Side-chain substitutions in an antibody against a Rhodospirillales cyclase

The antibody Fv described here covered a patch of strands, a short loop and neighbouring helices on a cyclase from Rhodospirillales. All structures and binding outcomes were computed predictions rather than measurements.

Target sequence: MWTGDEADRPPLDIDARWIRVTEVRSPFVLFEFTIGDPDLTVELIMPYPAFEEFRRVQHAIVDISPEAAAPLRALAARTPAAVAM

Starting antibody: VH: DVQLQESGPSLVKPSQTLSLTCSVTGDSITKNALSWIRKFPGNRLEYMGYVLYLNYTYYNPSLKSRISITRDTSKNQYYLDLNSVTTEDTATYYCANVFMDYWGQGTLVTVSA VL: DIVLTQSPATLSVTPGNSVSLSCRASQSDDGFNHWYQQKSHESPRLLIKYVDTLASGIPSRFSGSGSGTDFTLSINSVETEDFGMYFCQQADDDHFTFGGGTKLEIK

A model of the two together, with the target as the first chain:
């Protein structure tokens, strides 16, 4: 999510994709997905394998809220990353 | 708050398809991810499956060939279809969000000839 | 795959006394065990999430504990509104399973 000073603002990339993981409720990951404009944000829920595939396919930049970091690592450790097609 | 309500027939004949609707109200991220659960006579609970945003689904392997869970986002409704029912499918059917902290009231479906 | 065995099947208790309900998992399920209450003619109600965290609105006389394969729901000073069925649930993956339940009834 872009929150920086205008002087430090990178050029807008309308193809840029961001994921902000807001919560983990095992086996589900709750996250926001943003394409280009922060106002173009949807809230999503996915089980971890689907979340990882979505992240990879979208080439998303991932930001993890402090509350979700440890639970997400724990979930990832128990759930083998599926190379989902 | 999320509110859920099941609807559909209370009596279904063997070999037919059991079809139920879950109507969802409320502004919550959880309204886009829904589960079906059933409770058999004798107080046993069985998780049937879920559908998520973008139509990702999970079905209990014991039901996999017979079950379909779908959604209509324009109506905030979710559907359970269970094909080829037998008397063993007699149960109270619940919809719930995938986190199961919000449940519908349940609807009893009896399968009998 | 993961079988949850609850014991005892029925537990008779006089209001005011404390009880513990057991849930044993066939495989280790650390951190993803939940408990539900279901009273007669009501829907299940989430009591405890993640082994030991009270769900919203649940009285503090309820508590959860455990790790590995052994999990416990405790009710300190049982009240008359607590009688009913109690189910444990595992959520290690999306193939959720429930225990067979413990009926808490008045002695």
């Amino acid at each position: 999510m872009w929150t920086g000073d205008e002087a430090d603002r990178p050029p807008l990339d309308i193809d840029a994709r961001w994921i902000r993981v807001t919560e983990v409720r095992s086996p589900f990951v709750l996250f926001e997905f943003t394409i280009g404009d922060p106002d173009l944000t949807v809230e999503l829920i996915m089980p971890y394998p689907a979340f990882e595939e979505f992240r990879r396919v979208q080439h998303a930049i991932v930001d993890i809220s402090p509350e979700a970091a440890a639970p997400l690592r724990a979930l990832a450790a128990r759930t083998p990353a599926a190379v989902a097609m | 708050d999320v509110q859920l309500q099941e609807s559909g027939p209370s009596l279904v004949k063997p070999s037919q398809t059991l079809s139920l609707t879950c109507s969802v109200t409320g502004d919550s991220i959880t309204k886009n991810a829904l589960s079906w659960i059933r409770k058999f006579p004798g107080n046993r609970l069985e998780y049937m499956g879920y559908v998520l945003y973008l139509n990702y689904t999970y079905y209990n392997p014991s039901l996999k060939s017979r079950i379909s869970i779908t959604r209509d986002t324009s109506k905030n409704q979710y559907y359970l279809d269970l094909n080829s029912v037998t008397t063993e499918d007699t149960a109270t059917y619940y919809c719930a969000n995938v986190f199961m902290d919000y449940w519908g009231q349940g609807t009893l479906v009896t399968v009998s000839a | 795959d993961i079988v949850l065995t609850q014991s005892p099947a029925t537990l008779s208790v006089t209001p005011g006394n404390s009880v513990s309900l057991s849930c044993r998992a066939s495989q280790s399920d650390d951190g993803f065990n939940h408990w539900y209450q279901q009273k007669s003619h009501e829907s299940p109600r989430l009591l405890i999430k993640y082994v030991d965290t009270l769900a919203s609105g649940i009285p503090s006389r309820f508590s959860g504990s455990g790790s590995g394969t052994d999990f416990t729901l405790s009710i300190n000073s049982v009240e008359t509104e607590d009688f009913g069925m109690y189910f444990c649930q595992q959520a290690d993956d999306d193939h959720f399973t429930f225990g067979g339940g413990t009926k808490l009834e008045i002695k």

Antibody residues are marked heavy or light and numbered sequentially along each chain; all others are the target's. Each step modified the reference, the best design up to that point.

1. The first step combined heavy Y53->M, heavy F99->G, light Y50->F and light D92->P. Heavy Y53 had rested on target L44, and heavy F99 on R25, F28, L30 and I45. Light Y50 had grazed V24, R25 and S26, while light D92 had paired with R78. The variant was predicted to bind far worse and could not be placed reliably. Removing the heavy F99 ring from a largely hydrophobic patch was one plausible cause.

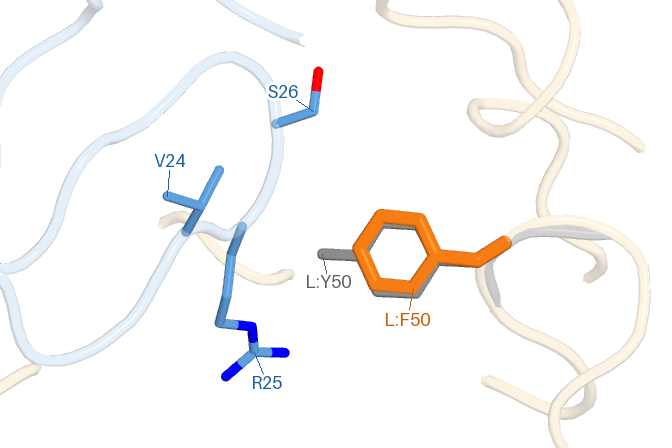
Light Y50->F overlaid on the earlier pose near target V24, R25 and S26, with the old side chain gray, the new orange and the target blue. Each close-up shows one of several predicted models, with close polar atoms joined by dashes; the text counts only contacts that most of the models share.

2. Heavy F99->A, heavy D101->N and light F96->L altered that same ring, a salt bridge to target R25, and packing against P27 and F28, respectively. Predicted binding was again far worse, with no dependable binding geometry. Losing hydrophobic bulk and a charge pair together probably left too little to anchor the antibody.

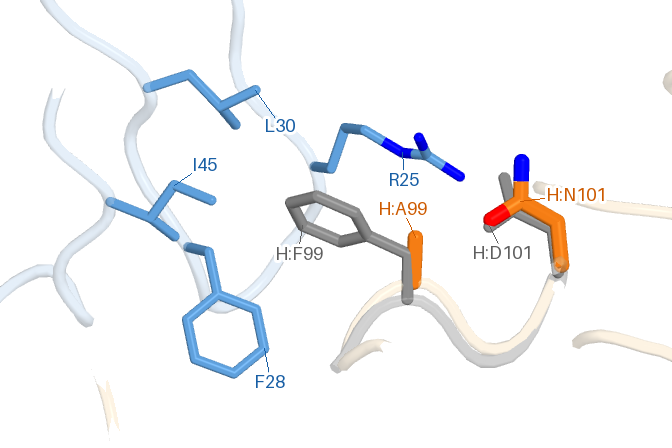
Heavy F99->A and D101->N overlaid on the earlier pose, with target R25, F28, L30 and I45.

3. Heavy L34->E accompanied light A91->S, D93->V and D94->N. Heavy L34 had made no lasting contact; the light residues had brushed target P27, and light A91 also S26. This design was predicted to bind better and became the reference. Light V93 packed against P49, light S91 still brushed P27, and the other two made no stable contact. Valine suits proline's nonpolar ring better than aspartate does, which may have contributed.

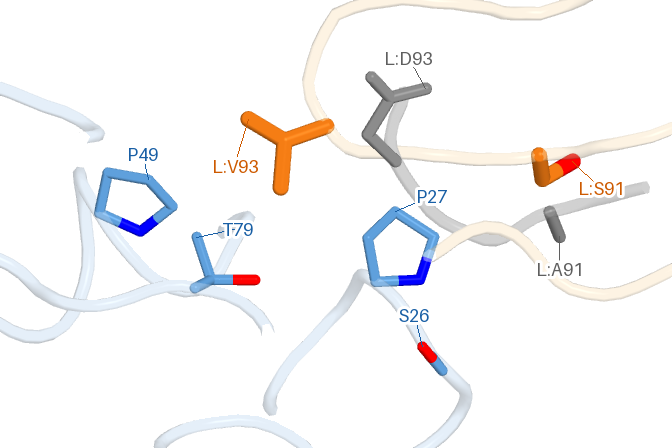
Light D93->V and A91->S, with target S26, P27, P49 and T79.

4. Next came light D30->N, G31->K and Y50->W. Light D30 had made a backbone hydrogen bond to target R78, light G31 had no regular partner, and light Y50 had skimmed R25 and S26. Modelled binding was much worse. Light W50 packed on R25 and hydrogen-bonded to the S26 backbone, but light N30 hardly reached R78 and light K31 found no partner. A more positive loop may have been unwelcome near the target's arginines.

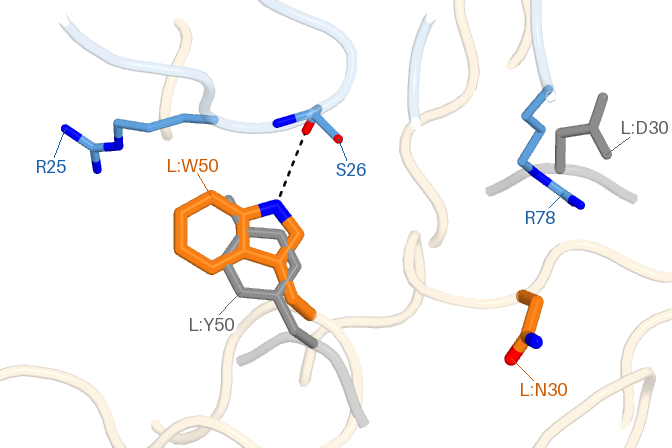
Light Y50->W and D30->N, with target R25, S26 and R78.

5. The single substitution heavy Y53->R replaced a tyrosine lying against target V42 and L44. It was predicted to bind better and was carried forward. Arginine kept both contacts and added a hydrogen bond to the E43 backbone. Its long stem apparently supplied the packing while its polar tip engaged the strand.

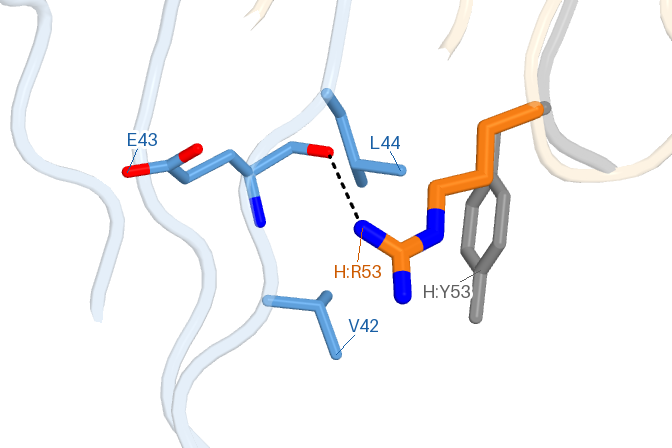
Heavy Y53->R, with target V42, E43 and L44.

6. Heavy I29->L, A33->N, Y50->V and L54->K were made together. Heavy I29 had grazed target E43 and I45, and heavy A33 only I45; heavy Y50 had leaned on F28, and heavy L54 on L44. The design was predicted to bind far worse, and its position became uncertain. Shrinking an aromatic residue while putting polar groups beside hydrophobic ones probably spoiled the fit.

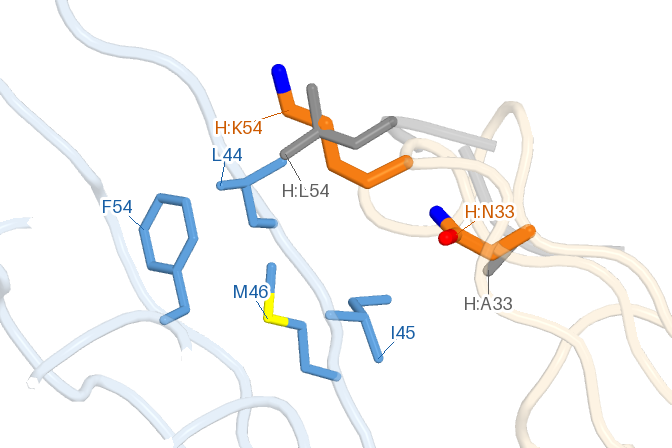
Heavy L54->K and A33->N, with target L44, I45, M46 and F54.

7. Heavy T30->Y and M100->A changed residues without steady contacts, while light F96->L changed one resting on target F28. Predicted binding was better, making this the new reference. Heavy Y30 hydrogen-bonded to E23 and packed against target L30 and I45, a plausible gain from a side chain both polar and aromatic. Heavy A100 stayed out of contact, and light L96 touched the target only faintly. Other light contacts also rearranged, including a new hydrogen bond from light D29 to S26, so no substitution earned sole credit.

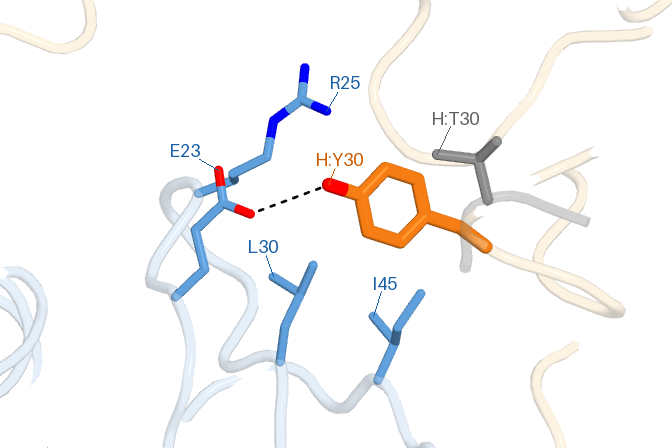
Heavy T30->Y, with target E23, R25, L30 and I45.

8. Heavy I29->R replaced a residue that only just reached target E43. The variant was predicted to bind about equally well, and the reference stood. Arginine formed a salt bridge with E23, while light N94 lost its packing on P47. Charge pairs cost desolvation, which may have cancelled the benefit.

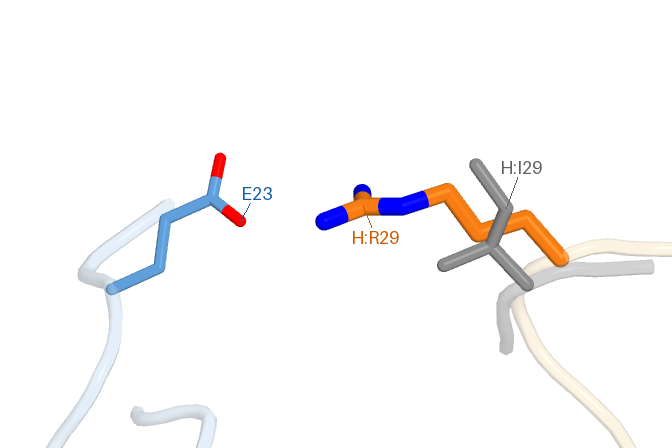
Heavy I29->R, with target E23.

9. Heavy L52->I was joined by light S28->T and D92->T. Heavy L52 had packed on target I45; light S28 had brushed R78, to which light D92 made a backbone hydrogen bond. Computed binding was far worse. That bond survived and heavy I52 reached both F28 and I45, but heavy Y30 lost its packing and heavy R53 its hydrogen bond. Branching nearer the backbone may have displaced these neighbours.

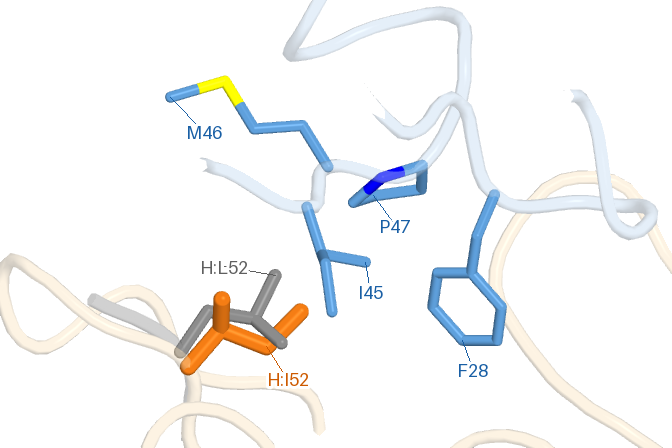
Heavy L52->I, with target F28, I45, M46 and P47.

10. This step combined heavy Y30->R, Y50->Q and L54->R with light Y50->W. Heavy Y30 had engaged target E23, L30 and I45, heavy Y50 had met F28, and heavy L54 had covered L44 and F54; light Y50 had grazed R25. The result was predicted to bind much worse. The antibody shifted, heavy R30 held no contact, and heavy R54 kept only L44. Charged groups probably suited these hydrophobic patches poorly.

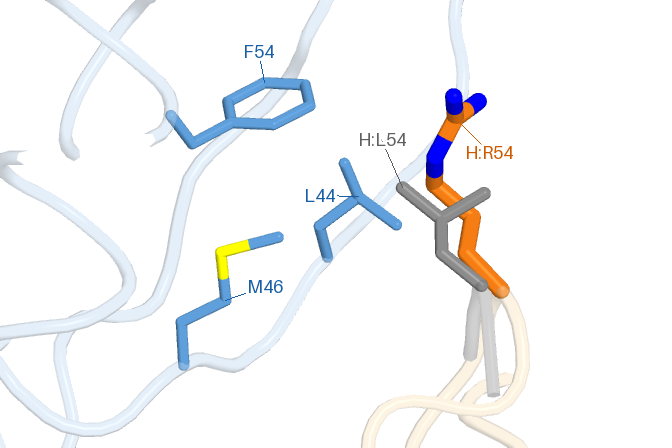
Heavy L54->R, with target L44, M46 and F54.

11. Heavy R53->K and D101->N came with light Y50->L and L96->P. Heavy R53 had engaged target E43 and L44, heavy D101 had paired with R25, and both light residues had made only glancing contacts. Predicted binding fell sharply. Lysine preserved the arginine's contacts, but the R25 salt bridge vanished, as did packing by heavy Y30 and L52. The missing charge pair likely mattered, and proline may have distorted its loop.

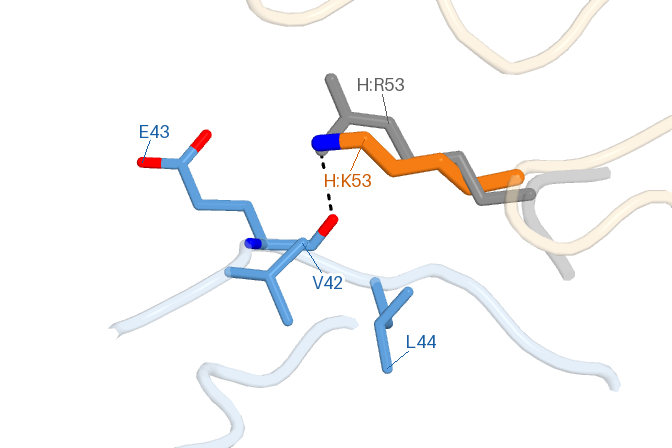
Heavy R53->K, with target V42, E43 and L44.

12. Heavy A33->L, L52->F and F99->W changed three residues around target I45, and light F32->I changed one lying against V24, R25, S26 and P71. This variant was predicted to bind far worse. Heavy W99 hydrogen-bonded to the R25 and S26 backbone, and all three enlarged residues met F28. However, the antibody moved, heavy R53 and L54 left L44, and light I32 had no stable partner. Crowding around F28 was a likely explanation.

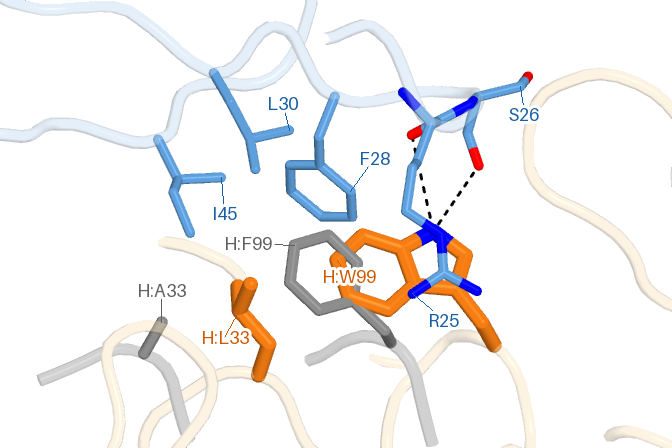
Heavy F99->W and A33->L, with target R25, S26, F28, L30 and I45.

13. Heavy Y50->N, L52->I and F99->Q were combined with light D29->Q. Together the heavy residues had covered target R25, F28, L30 and I45, while light D29 had bonded to S26 and R78. Modelled binding was far worse, and no trustworthy placement emerged. Two amides were probably poor replacements for aromatic rings over F28.

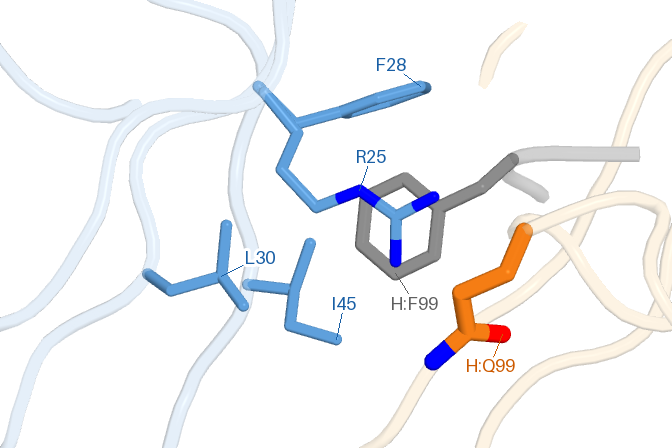
Heavy F99->Q overlaid on the earlier pose, with target R25, F28, L30 and I45.

14. Light V51->A trimmed a residue with no persistent target contact. Predicted binding was essentially unchanged, and the reference was retained. Alanine also made no contact, while light D29, D30 and F32 lost their respective interactions with S26, A74 and R25, suggesting that these contributed little.

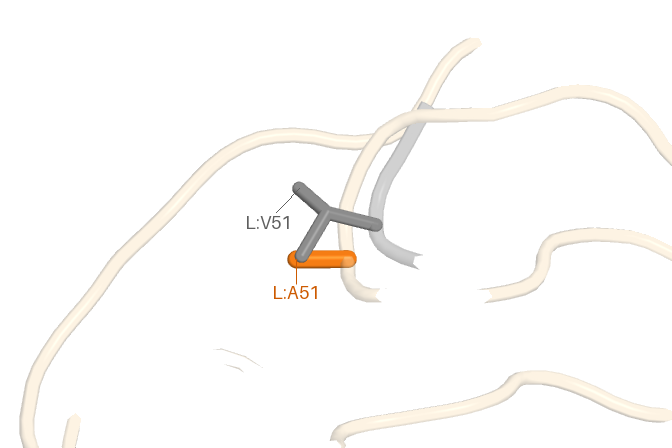
Light V51->A, with no target residue close enough to be drawn.

15. Heavy Y50->W, R53->K and F99->Y each stayed within a chemical class. Heavy Y50 had rested on target F28, heavy R53 had engaged E43 and L44, and heavy F99 had spanned R25, F28, L30 and I45. The design was predicted to bind worse. Heavy W50 gained P47 and heavy K53 kept the backbone bond, but heavy Y99 and Y30 both lost target L30 and I45. The added hydroxyl may have fitted badly there.

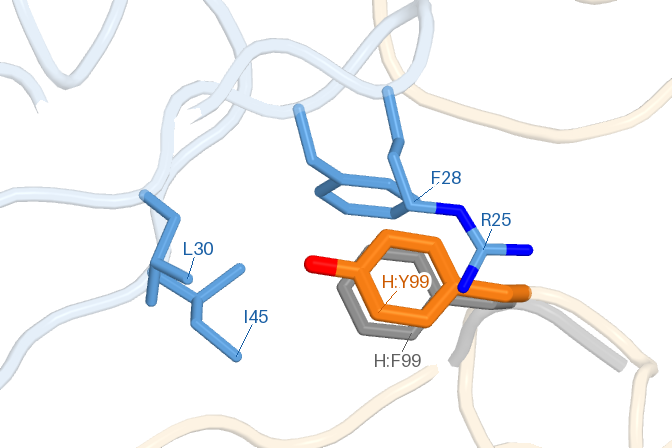
Heavy F99->Y, with target R25, F28, L30 and I45.

16. Heavy Y56->F accompanied light F32->T and N94->V. Heavy Y56 had packed on target P47 and A50, light F32 on V24, R25, S26 and P71, and light N94 on P47. Predicted binding stayed about level, so the reference remained. Heavy F56 and light V94 gained M85, the latter also P49, whereas light T32 kept only S26. Gains and losses may have balanced.

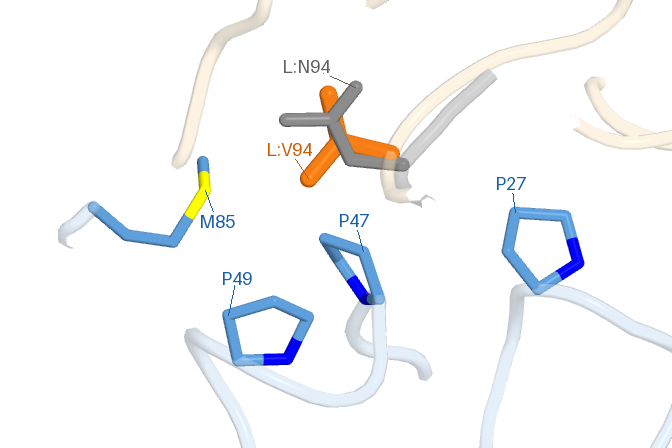
Light N94->V, with target P27, P47, P49 and M85.

The best design was the reference from step 7, carrying heavy T30->Y, L34->E, Y53->R and M100->A, and light A91->S, D93->V, D94->N and F96->L. It was predicted to bind far better than the start, with a confidently modelled interface.

Final antibody: VH: DVQLQESGPSLVKPSQTLSLTCSVTGDSIYKNAESWIRKFPGNRLEYMGYVLRLNYTYYNPSLKSRISITRDTSKNQYYLDLNSVTTEDTATYYCANVFADYWGQGTLVTVSA VL: DIVLTQSPATLSVTPGNSVSLSCRASQSDDGFNHWYQQKSHESPRLLIKYVDTLASGIPSRFSGSGSGTDFTLSINSVETEDFGMYFCQQSDVNHLTFGGGTKLEIK

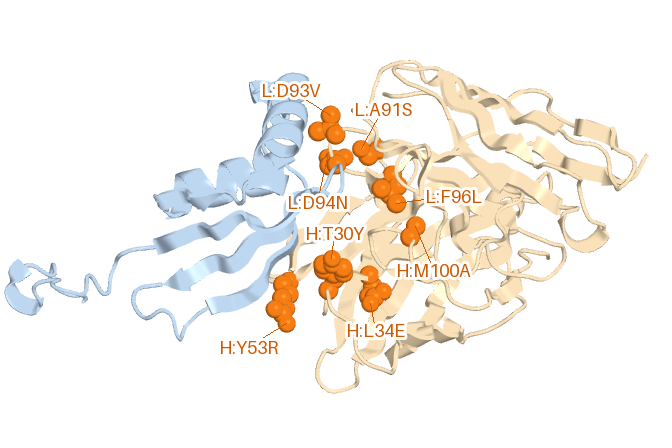
The final complex, with the target pale blue, the antibody pale orange and substituted side chains as orange spheres.

The predictions favored closely fitted hydrophobic cover over the target's strands: heavy F99 and Y50 on F28, heavy F99 and Y30 on target L30 and I45, heavy L52 on I45, and heavy L54 on L44 and F54. Around this core they favored polar partners, with heavy D101 facing R25, heavy Y30 reaching E23, and light D29 and S91 engaging S26 and R78. Heavy R53, bonded to the E43 backbone, was the only gain isolated by a single substitution. Nonpolar light V93 appeared to suit P49, while heavy 29 and 56 and light 32, 51 and 94 tolerated the alternatives tried against the best design. Although the evidence came from combined substitutions, the predictions argued against replacing heavy F99 or either chain's Y50, reshaping heavy L52, putting charge at heavy 30 or 54, or neutralizing heavy D101.